Changing a minibinder against a flavodoxin-like protein

A phenylalanine, with a tyrosine and a tryptophan on the same loop, marked this site on a flavodoxin-like domain-containing protein from an Acidobacteriota bacterium. Nearby lay an acidic loop and helices bearing nonpolar side chains.

Target sequence: MAAHILQVAYYDTLQEIRAKMLEAAGYQVTSVLGNDNAMGLNGAVIATADLVVVGFSTPHSVRAAMVHWFKAHYPKIPVVALQFYGWEKFAEADVATLSEDPTIWLAEIASILKS

Starting binder, 73 residues: MSEEDLFEYAKDHPDEEFVDAFAILYDPGMSPEERFDGMERLLSRMIKYLERRGMDSLARKLRRILRRIRRFR

Predicted starting complex, target first:
């Protein structure tokens, strides 16, 4: 049974590429573009997610609000926030990791899912 | 091209992938040059990763974006 990852992305090309990387790593991926679409997903679909990835390609406040919303409504689902810059803070995320090295952020996801 | 020029260009050319990528990464604490350098580094590393995994069609999509970014420098 493949782990289910919900990714919230903000740019079509990065959404596609990240989904393909996650699928190649063996995950089932549900992708949604933007916070409004994420919050509008069927709650039963969100509840099946084993992990949420929040993409980096939008202003920080938008990403932080997405993290906050997931932790408030689905606190048992771990949230990984991808950083464009290493100094970006995501106090409510379970993990914040740089987006530039897929080997690293894929390893972080795998680590969370094994625990 | 200044950051303000790029955002104004984006409003007039909403279908250009390059403009969307740059408008998204705006941060008032970071210079336009730092954003160009950061995006170039990110795309280059992602392209290398994709090529090592044999995902060449995805790598080509990112190479198109990288080429457009370089033309604005």
């Amino acid at each position: 049974m493949a782990a289910h990852i919900l990714q919230v992305a903000y740019y079509d090309t990065l959404q596609e590429i990240r989904a393909k990387m996650l699928e190649a790593a063996g995950y089932q991926v549900t992708s949604v573009l933007g916070n409004d679409n994420a919050m509008g997903l069927n709650g039963a679909v969100i509840a099946t997610a084993d992990l949420v990835v929040v993409g980096f390609s939008t202003p920080h406040s938008v990403r932080a609000a997405m993290v906050h919303w997931f932790k408030a409504h689905y606190p048992k689902i771990p949230v990984v926030a991808l950083q464009f810059y290493g100094w970006e803070k995501f106090a409510e995320a379970d993990v914040a990791t740089l987006s530039e090295d897929p080997t690293i952020w894929l390893a972080e996801i795998a680590s969370i899912l094994k625990s | 091209m200044s950051e303000e020029d790029l955002f104004e260009y984006a409003k007039d050319h909403p279908d250009e992938e390059f403009v969307d990528a740059f408008a998204i990464l705006y941060d008032p604490g970071m210079s336009p040059e730092e954003r160009f350098d950061g995006m170039e580094r990110l795309l280059s590393r992602m392209i290398k990763y994709l090529e090592r995994r044999g995902m060449d069609s995805l790598a080509r999509k990112l190479r198109r974006i990288l080429r457009r970014i370089r033309r604005f420098r």

The binder met the target mainly through its second, third and fourth helices. Each trial changed the best design so far, called the template. All structures and outcomes here were computed, not measured, and real binding may differ.

Trial 1. M39L/I65V changed binder Met39, which lay against target Phe84, and Ile65, which touched target Tyr11 and Thr13. In short, predicted binding hardly changed, and the template stayed. Leu39 still met Phe84, while the shorter Val65 kept only Thr13, suggesting that its reach to Tyr11 mattered little.

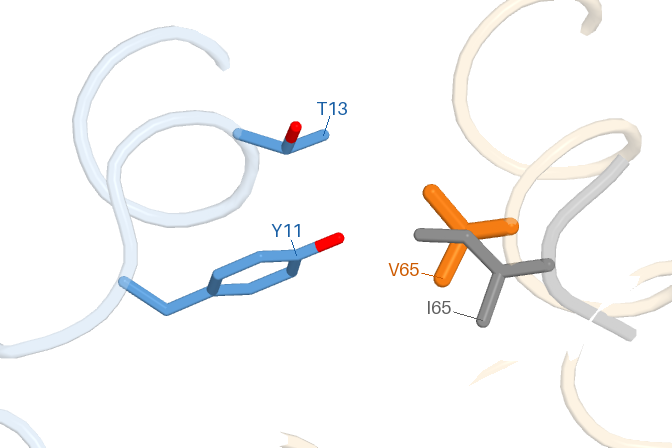
I65V beside target Tyr11 and Thr13, with the old side chain gray, the new one orange and target residues blue. Here and below, any dashes link polar atoms that lie close in one sampled model; some don't hold up in repeat predictions, and the text doesn't count them.

Trial 2. P14I/L25G/Y49F changed binder Pro14 and Leu25, neither in steady contact, and Tyr49, which rested on target Met21 and Pro102. The set was expected to weaken the complex and was dropped. Phe49 added target Thr103 and Leu106, but contacts with target Tyr11, Leu14 and Glu16 were lost elsewhere. Removing a loop proline and putting glycine in a helix may have loosened the binder.

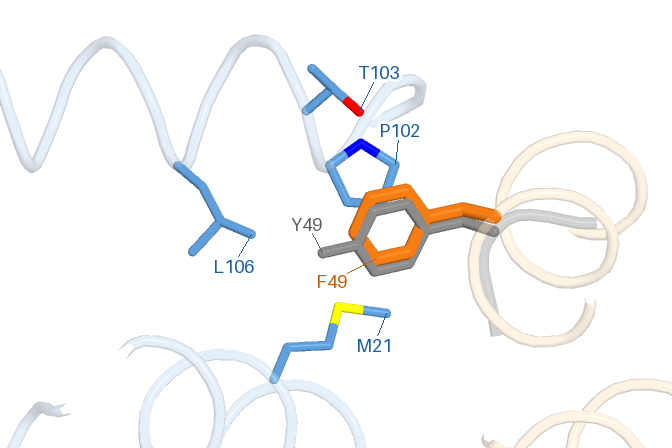
Y49F with target Met21, Pro102, Thr103 and Leu106.

Trial 3. I24T/L50M changed binder Ile24, against target Ser57, and Leu50, against target Ile17 and Met21. The variant was predicted to bind far less tightly than the template and was discarded. It could not be placed reliably on the target. A smaller, polar threonine or a more flexible methionine could each have disturbed the packing.

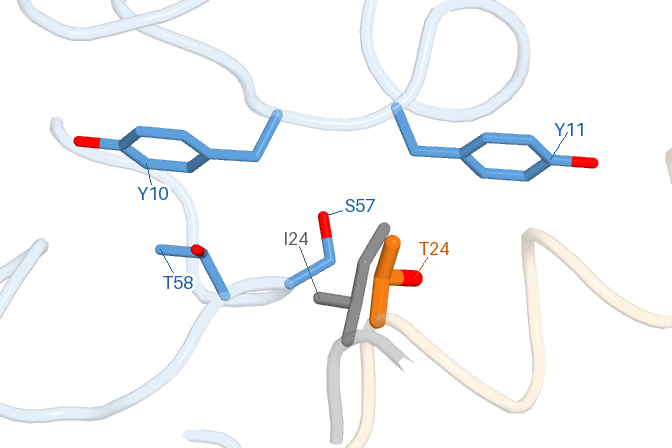
I24T with target Tyr10, Tyr11, Ser57 and Thr58.

Trial 4. R35A/R45S changed binder Arg35, which grazed target Phe84 and Tyr85, and Arg45, which formed a salt bridge with target Glu100. Binding was expected to increase, and this variant became the template. Ala35 remained marginal, Ser45 hydrogen-bonded to the Glu100 backbone, and binder Tyr49 reached target Leu106. A short polar side chain may have let the third helix sit closer, although neither change was tested alone.

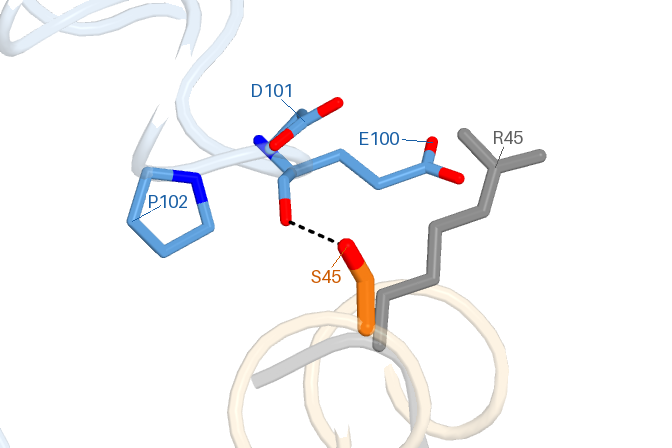
R45S with target Glu100, Asp101 and Pro102.

Trial 5. L62Y replaced a leucine of the binder's fourth helix that touched target Ile17. Put simply, the binder was predicted to stick far less tightly, so leucine stayed. No trustworthy arrangement of the complex emerged. The space beside Ile17 probably could not accommodate a rigid ring with a polar tip.

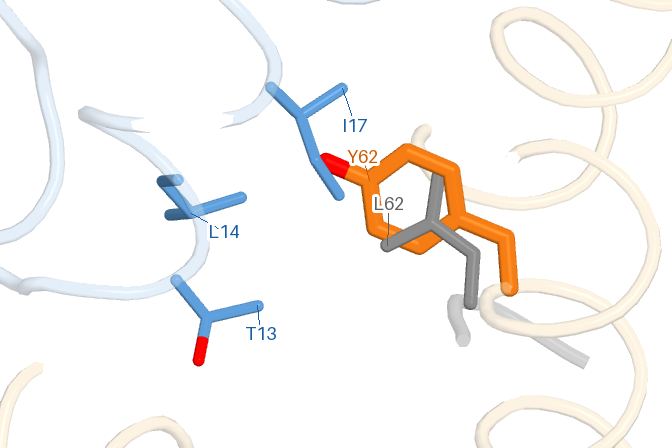
L62Y with target Thr13, Leu14 and Ile17.

Trial 6. I24Y/G38L/L62F enlarged binder Ile24, then against target Tyr11, Ser57 and Thr58; Gly38, just reaching target Phe84; and Leu62, against target Ile17. The prediction, in short, was much worse binding, and the set was dropped. The binder's placement was too uncertain to assign contacts. Crowding was plausible, and would fit both aromatic replacements of Leu62, but any of the changes could have contributed.

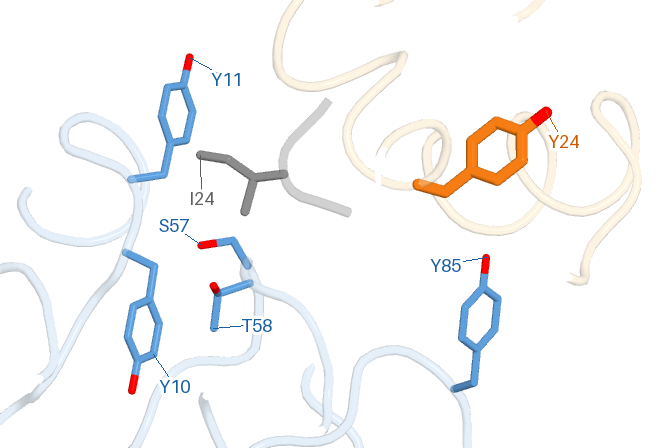
I24Y, laid onto the earlier design's pose, with target Tyr11, Ser57, Thr58 and Tyr85.

Trial 7. L42H changed binder Leu42, which sat on the third helix among target Phe56, Phe84, Ser99 and Glu100. It was expected to leave the complex about as stable, and the template stayed. His42 kept those neighbours and hydrogen-bonded to Ser99 and the Glu100 backbone. The new bonds perhaps only repaid the cost of taking a polar ring out of water.

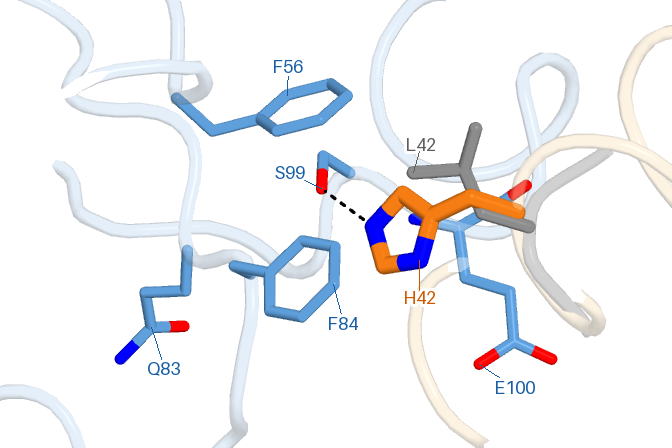
L42H with target Phe56, Phe84, Ser99 and Glu100.

Trial 8. E34I/Y49E changed binder Glu34, at the fringe of target Tyr85, and Tyr49, which covered target Met21, Pro102 and Leu106. The variant was modelled as binding less tightly and was not kept. Ile34 engaged Tyr85, and Glu49 hydrogen-bonded to target Thr103 but lost Met21 and Leu106. A carboxylate was probably a poor substitute for a ring on this nonpolar patch.

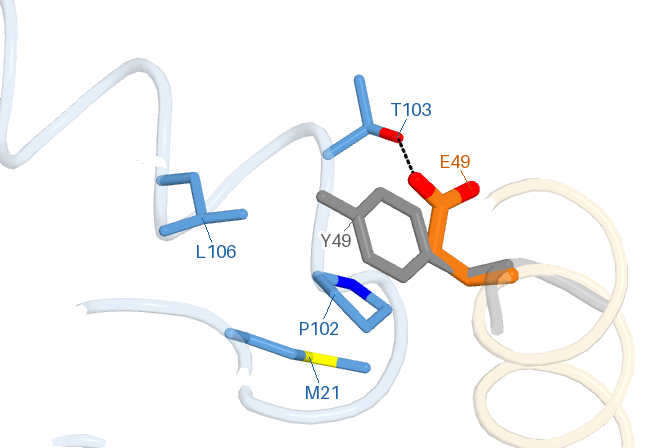
Y49E with target Met21, Pro102, Thr103 and Leu106.

Trial 9. L58W changed binder Leu58, which lay along target Ile17 and Lys20. Binding was expected to stay level, so the template was retained. Trp58 kept both contacts and added target Glu16. This position apparently had room for bulk but gained little from it.

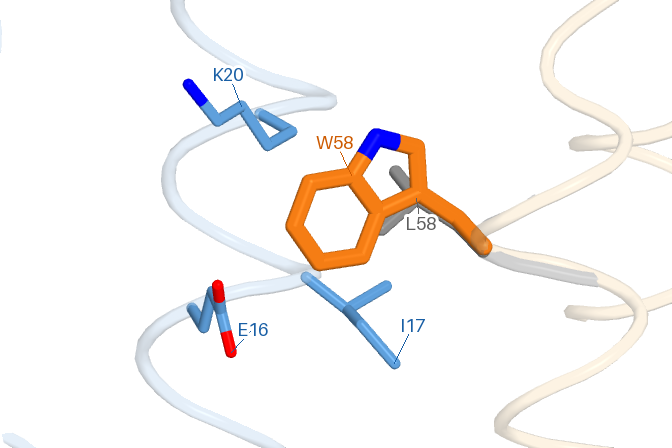
L58W with target Glu16, Ile17 and Lys20.

Trial 10. L42A shortened the binder leucine lodged among target Phe56, Phe84, Ser99 and Glu100. Put simply, the predicted hold on the target became far weaker, and leucine stayed. Ala42 only brushed Glu100. Since histidine had been tolerated, the likely cause was a gap left beside the two phenylalanines.

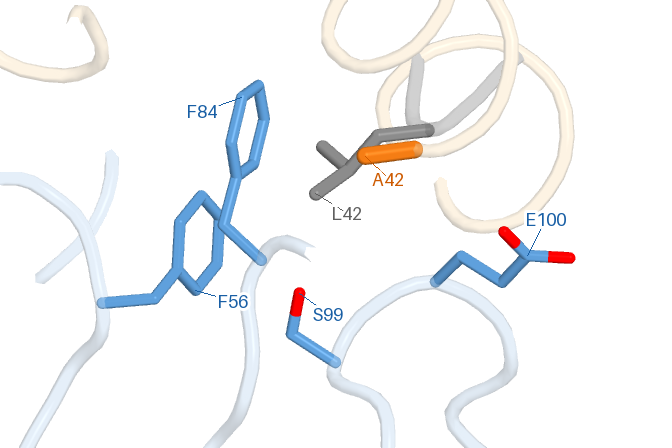
L42A with target Phe56, Phe84, Ser99 and Glu100.

Trial 11. H13P changed a binder loop histidine that had no lasting contact with the target. The short version was better predicted binding, and the variant became the template. Pro13 made no steady contact either. Elsewhere, binder Ile24 gained target Phe84 and binder Asp27 gained target Pro59 and His60, while other contacts lapsed. The contacts offered no clear explanation, though proline may have stiffened the loop before the second helix.

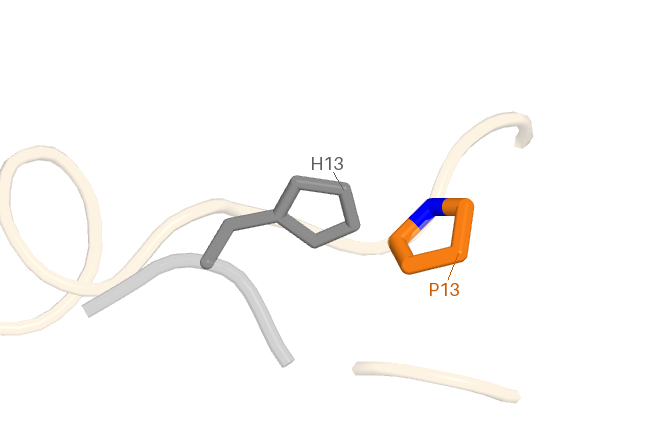
H13P, with the old binder laid onto the new pose and no target residue near enough to draw.

Trial 12. D20M/A23I/L42E changed binder Asp20, which skimmed target Tyr10 and Tyr11; Ala23, which skimmed target Ser57 to Pro59; and Leu42, against target Phe56, Phe84 and Ser99. The set was expected to weaken the complex greatly and was discarded. Met20 and Ile23 found no steady partners, while Glu42 kept its neighbours and hydrogen-bonded to Ser99. Burying a charge beside two phenylalanines was a plausible cost, though it was not isolated.

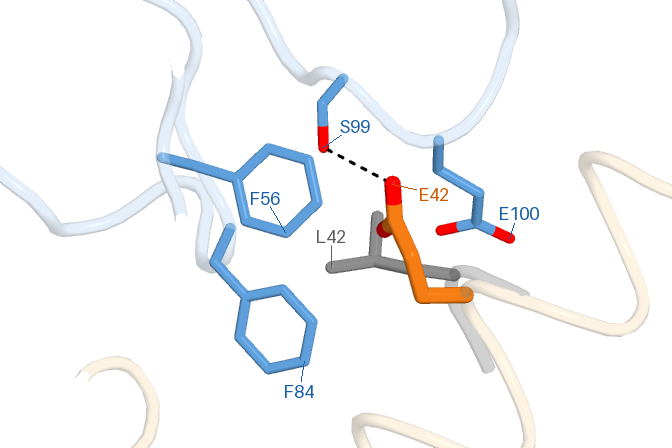
L42E with target Phe56, Phe84, Ser99 and Glu100.

Trial 13. G38K changed binder Gly38, whose backbone now hydrogen-bonded to target Tyr85. The variant was predicted to bind less tightly, and the template stayed. Lys38 lay across target Phe84 and Tyr85, bonded to the Phe84 backbone and formed a salt bridge with target Glu100. However, binder Asp27 lost target Pro59 and His60, which may have outweighed these gains.

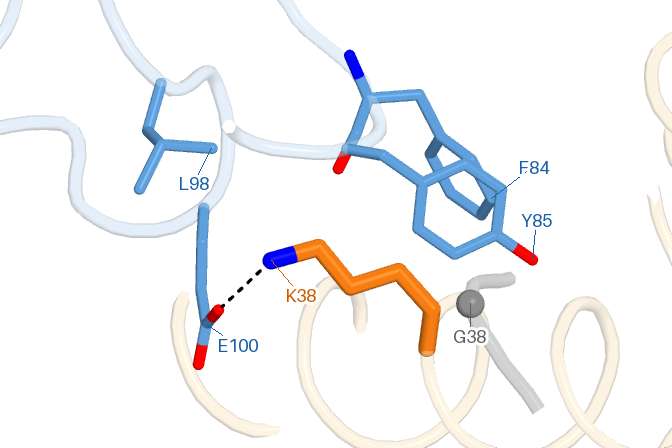
G38K with target Phe84, Tyr85, Leu98 and Glu100.

Trial 14. I24L/M39L/Y49F changed binder Ile24, against target Ser57 and Phe84; Met39, also against Phe84; and Tyr49, against target Met21 and Pro102. Binding was expected to remain level, and the changes were not carried forward. All three kept their partners, with Leu24 adding target Thr58 and Phe49 adding target Leu106. Side chains of similar size and character seemed interchangeable here.

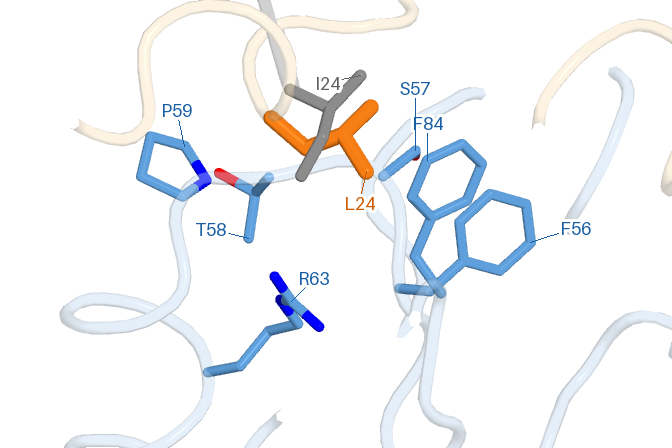
I24L with target Ser57, Thr58, Pro59 and Phe84.

Trial 15. P28Y/G38K/Y49F changed binder Pro28, which had no regular partner; Gly38, bonded to target Tyr85; and Tyr49, on target Met21 and Pro102. Put simply, the binder was predicted to stick more tightly, and it became the template. Tyr28 lay against target Trp87 and Glu88 and hydrogen-bonded to the latter. Lys38 repeated its contacts from trial 13, Phe49 added target Leu106, and binder Asp15 and Glu17 gained hydrogen bonds to target Thr13 and the Leu14 backbone, respectively. Because G38K alone had fared worse, the new ring beside Trp87 was a possible explanation, but only the combination could be credited.

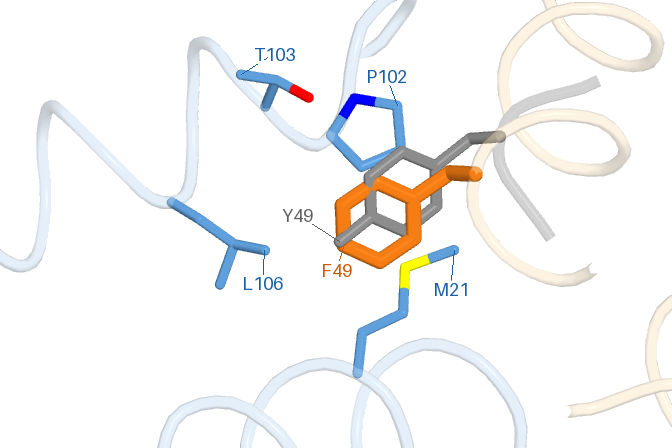
Y49F with target Met21, Pro102, Thr103 and Leu106.

Trial 16. L25G/A35I/L42F changed binder Leu25, against target Phe84; Ala35, without a steady partner; and Leu42, against target Phe56. In short, predicted binding worsened, and the template stayed. Gly25 lost Phe84 and Ile35 grazed target Tyr85. Phe42 spread over target Leu14, Phe56, Phe84, Ser99 and Glu100, but hydrogen bonds to target Tyr11 and Thr13 disappeared. Either the larger ring or the flexible glycine may have shifted the second helix.

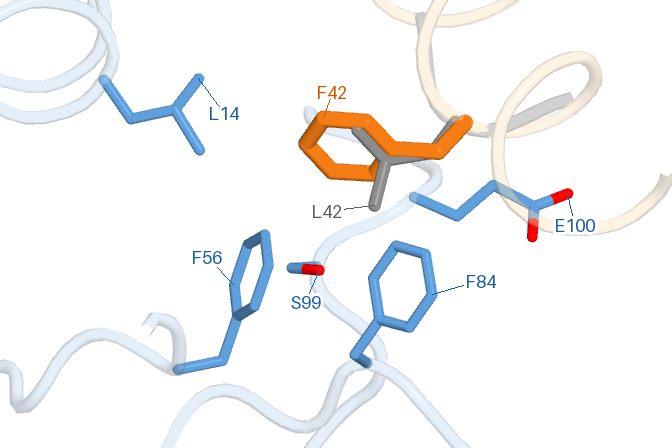
L42F with target Leu14, Phe56, Phe84, Ser99 and Glu100.

Trial 17. L42F/M46S changed binder Leu42, against target Phe56, and Met46, against target Leu14 and Met21. The pair was expected to weaken the complex severely and was rejected. No dependable binding geometry was found. Serine probably left nonpolar surface uncovered, and phenylalanine may have crowded its site, but their effects could not be separated.

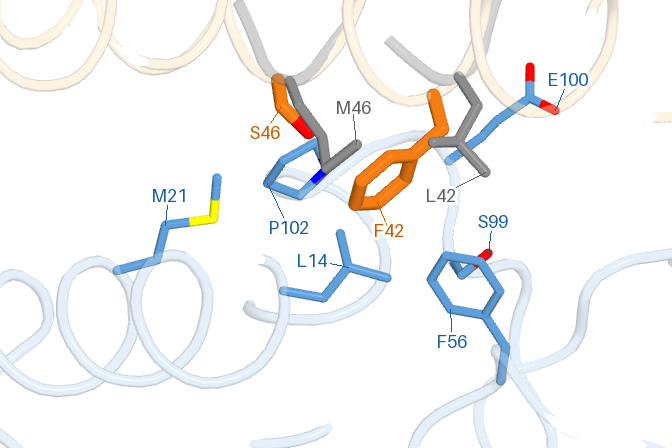
L42F/M46S with target Leu14, Met21, Phe56 and Glu100.

The best design came from trial 15. It carried H13P/P28Y/R35A/G38K/R45S/Y49F and was predicted to bind far better than the starting binder, with a confidently modelled interface.

Final sequence: MSEEDLFEYAKDPPDEEFVDAFAILYDYGMSPEEAFDKMERLLSSMIKFLERRGMDSLARKLRRILRRIRRFR

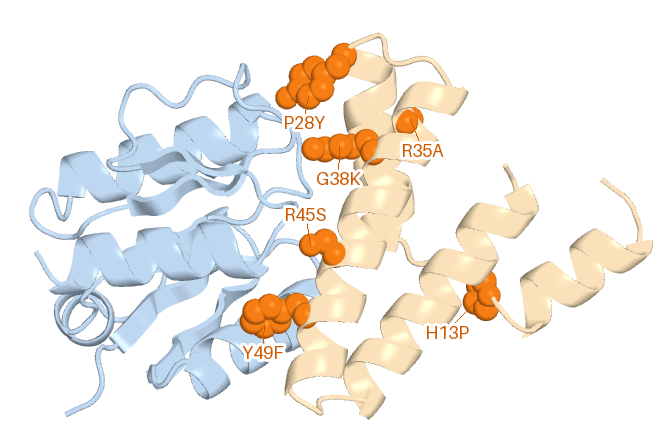
The whole final complex, with the target pale blue, the binder pale orange and side chains that differ from the start as orange spheres.

The predictions favored a nonpolar core, with binder Leu42 on target Phe56, Met46 on target Leu14 and Met21, and Leu50 and Leu62 on target Ile17. Binder position 42 suited a medium-sized side chain, leucine or histidine. Position 49 suited an aromatic ring over target Met21 and Pro102, and position 24 isoleucine or leucine beside target Ser57 and Phe84.

Around that core, they favored proline at binder position 13 and, within combinations, Ser45 and Lys38 at target Glu100 and Tyr28 at target Trp87 and Glu88. They argued against alanine at binder position 42, tyrosine at 62 and Lys38 on its own. With less certainty, because other changes came along, they disfavored glutamate at 42 or 49, phenylalanine at 42 or 62, glycine at 25, and small polar residues at 24 or 46.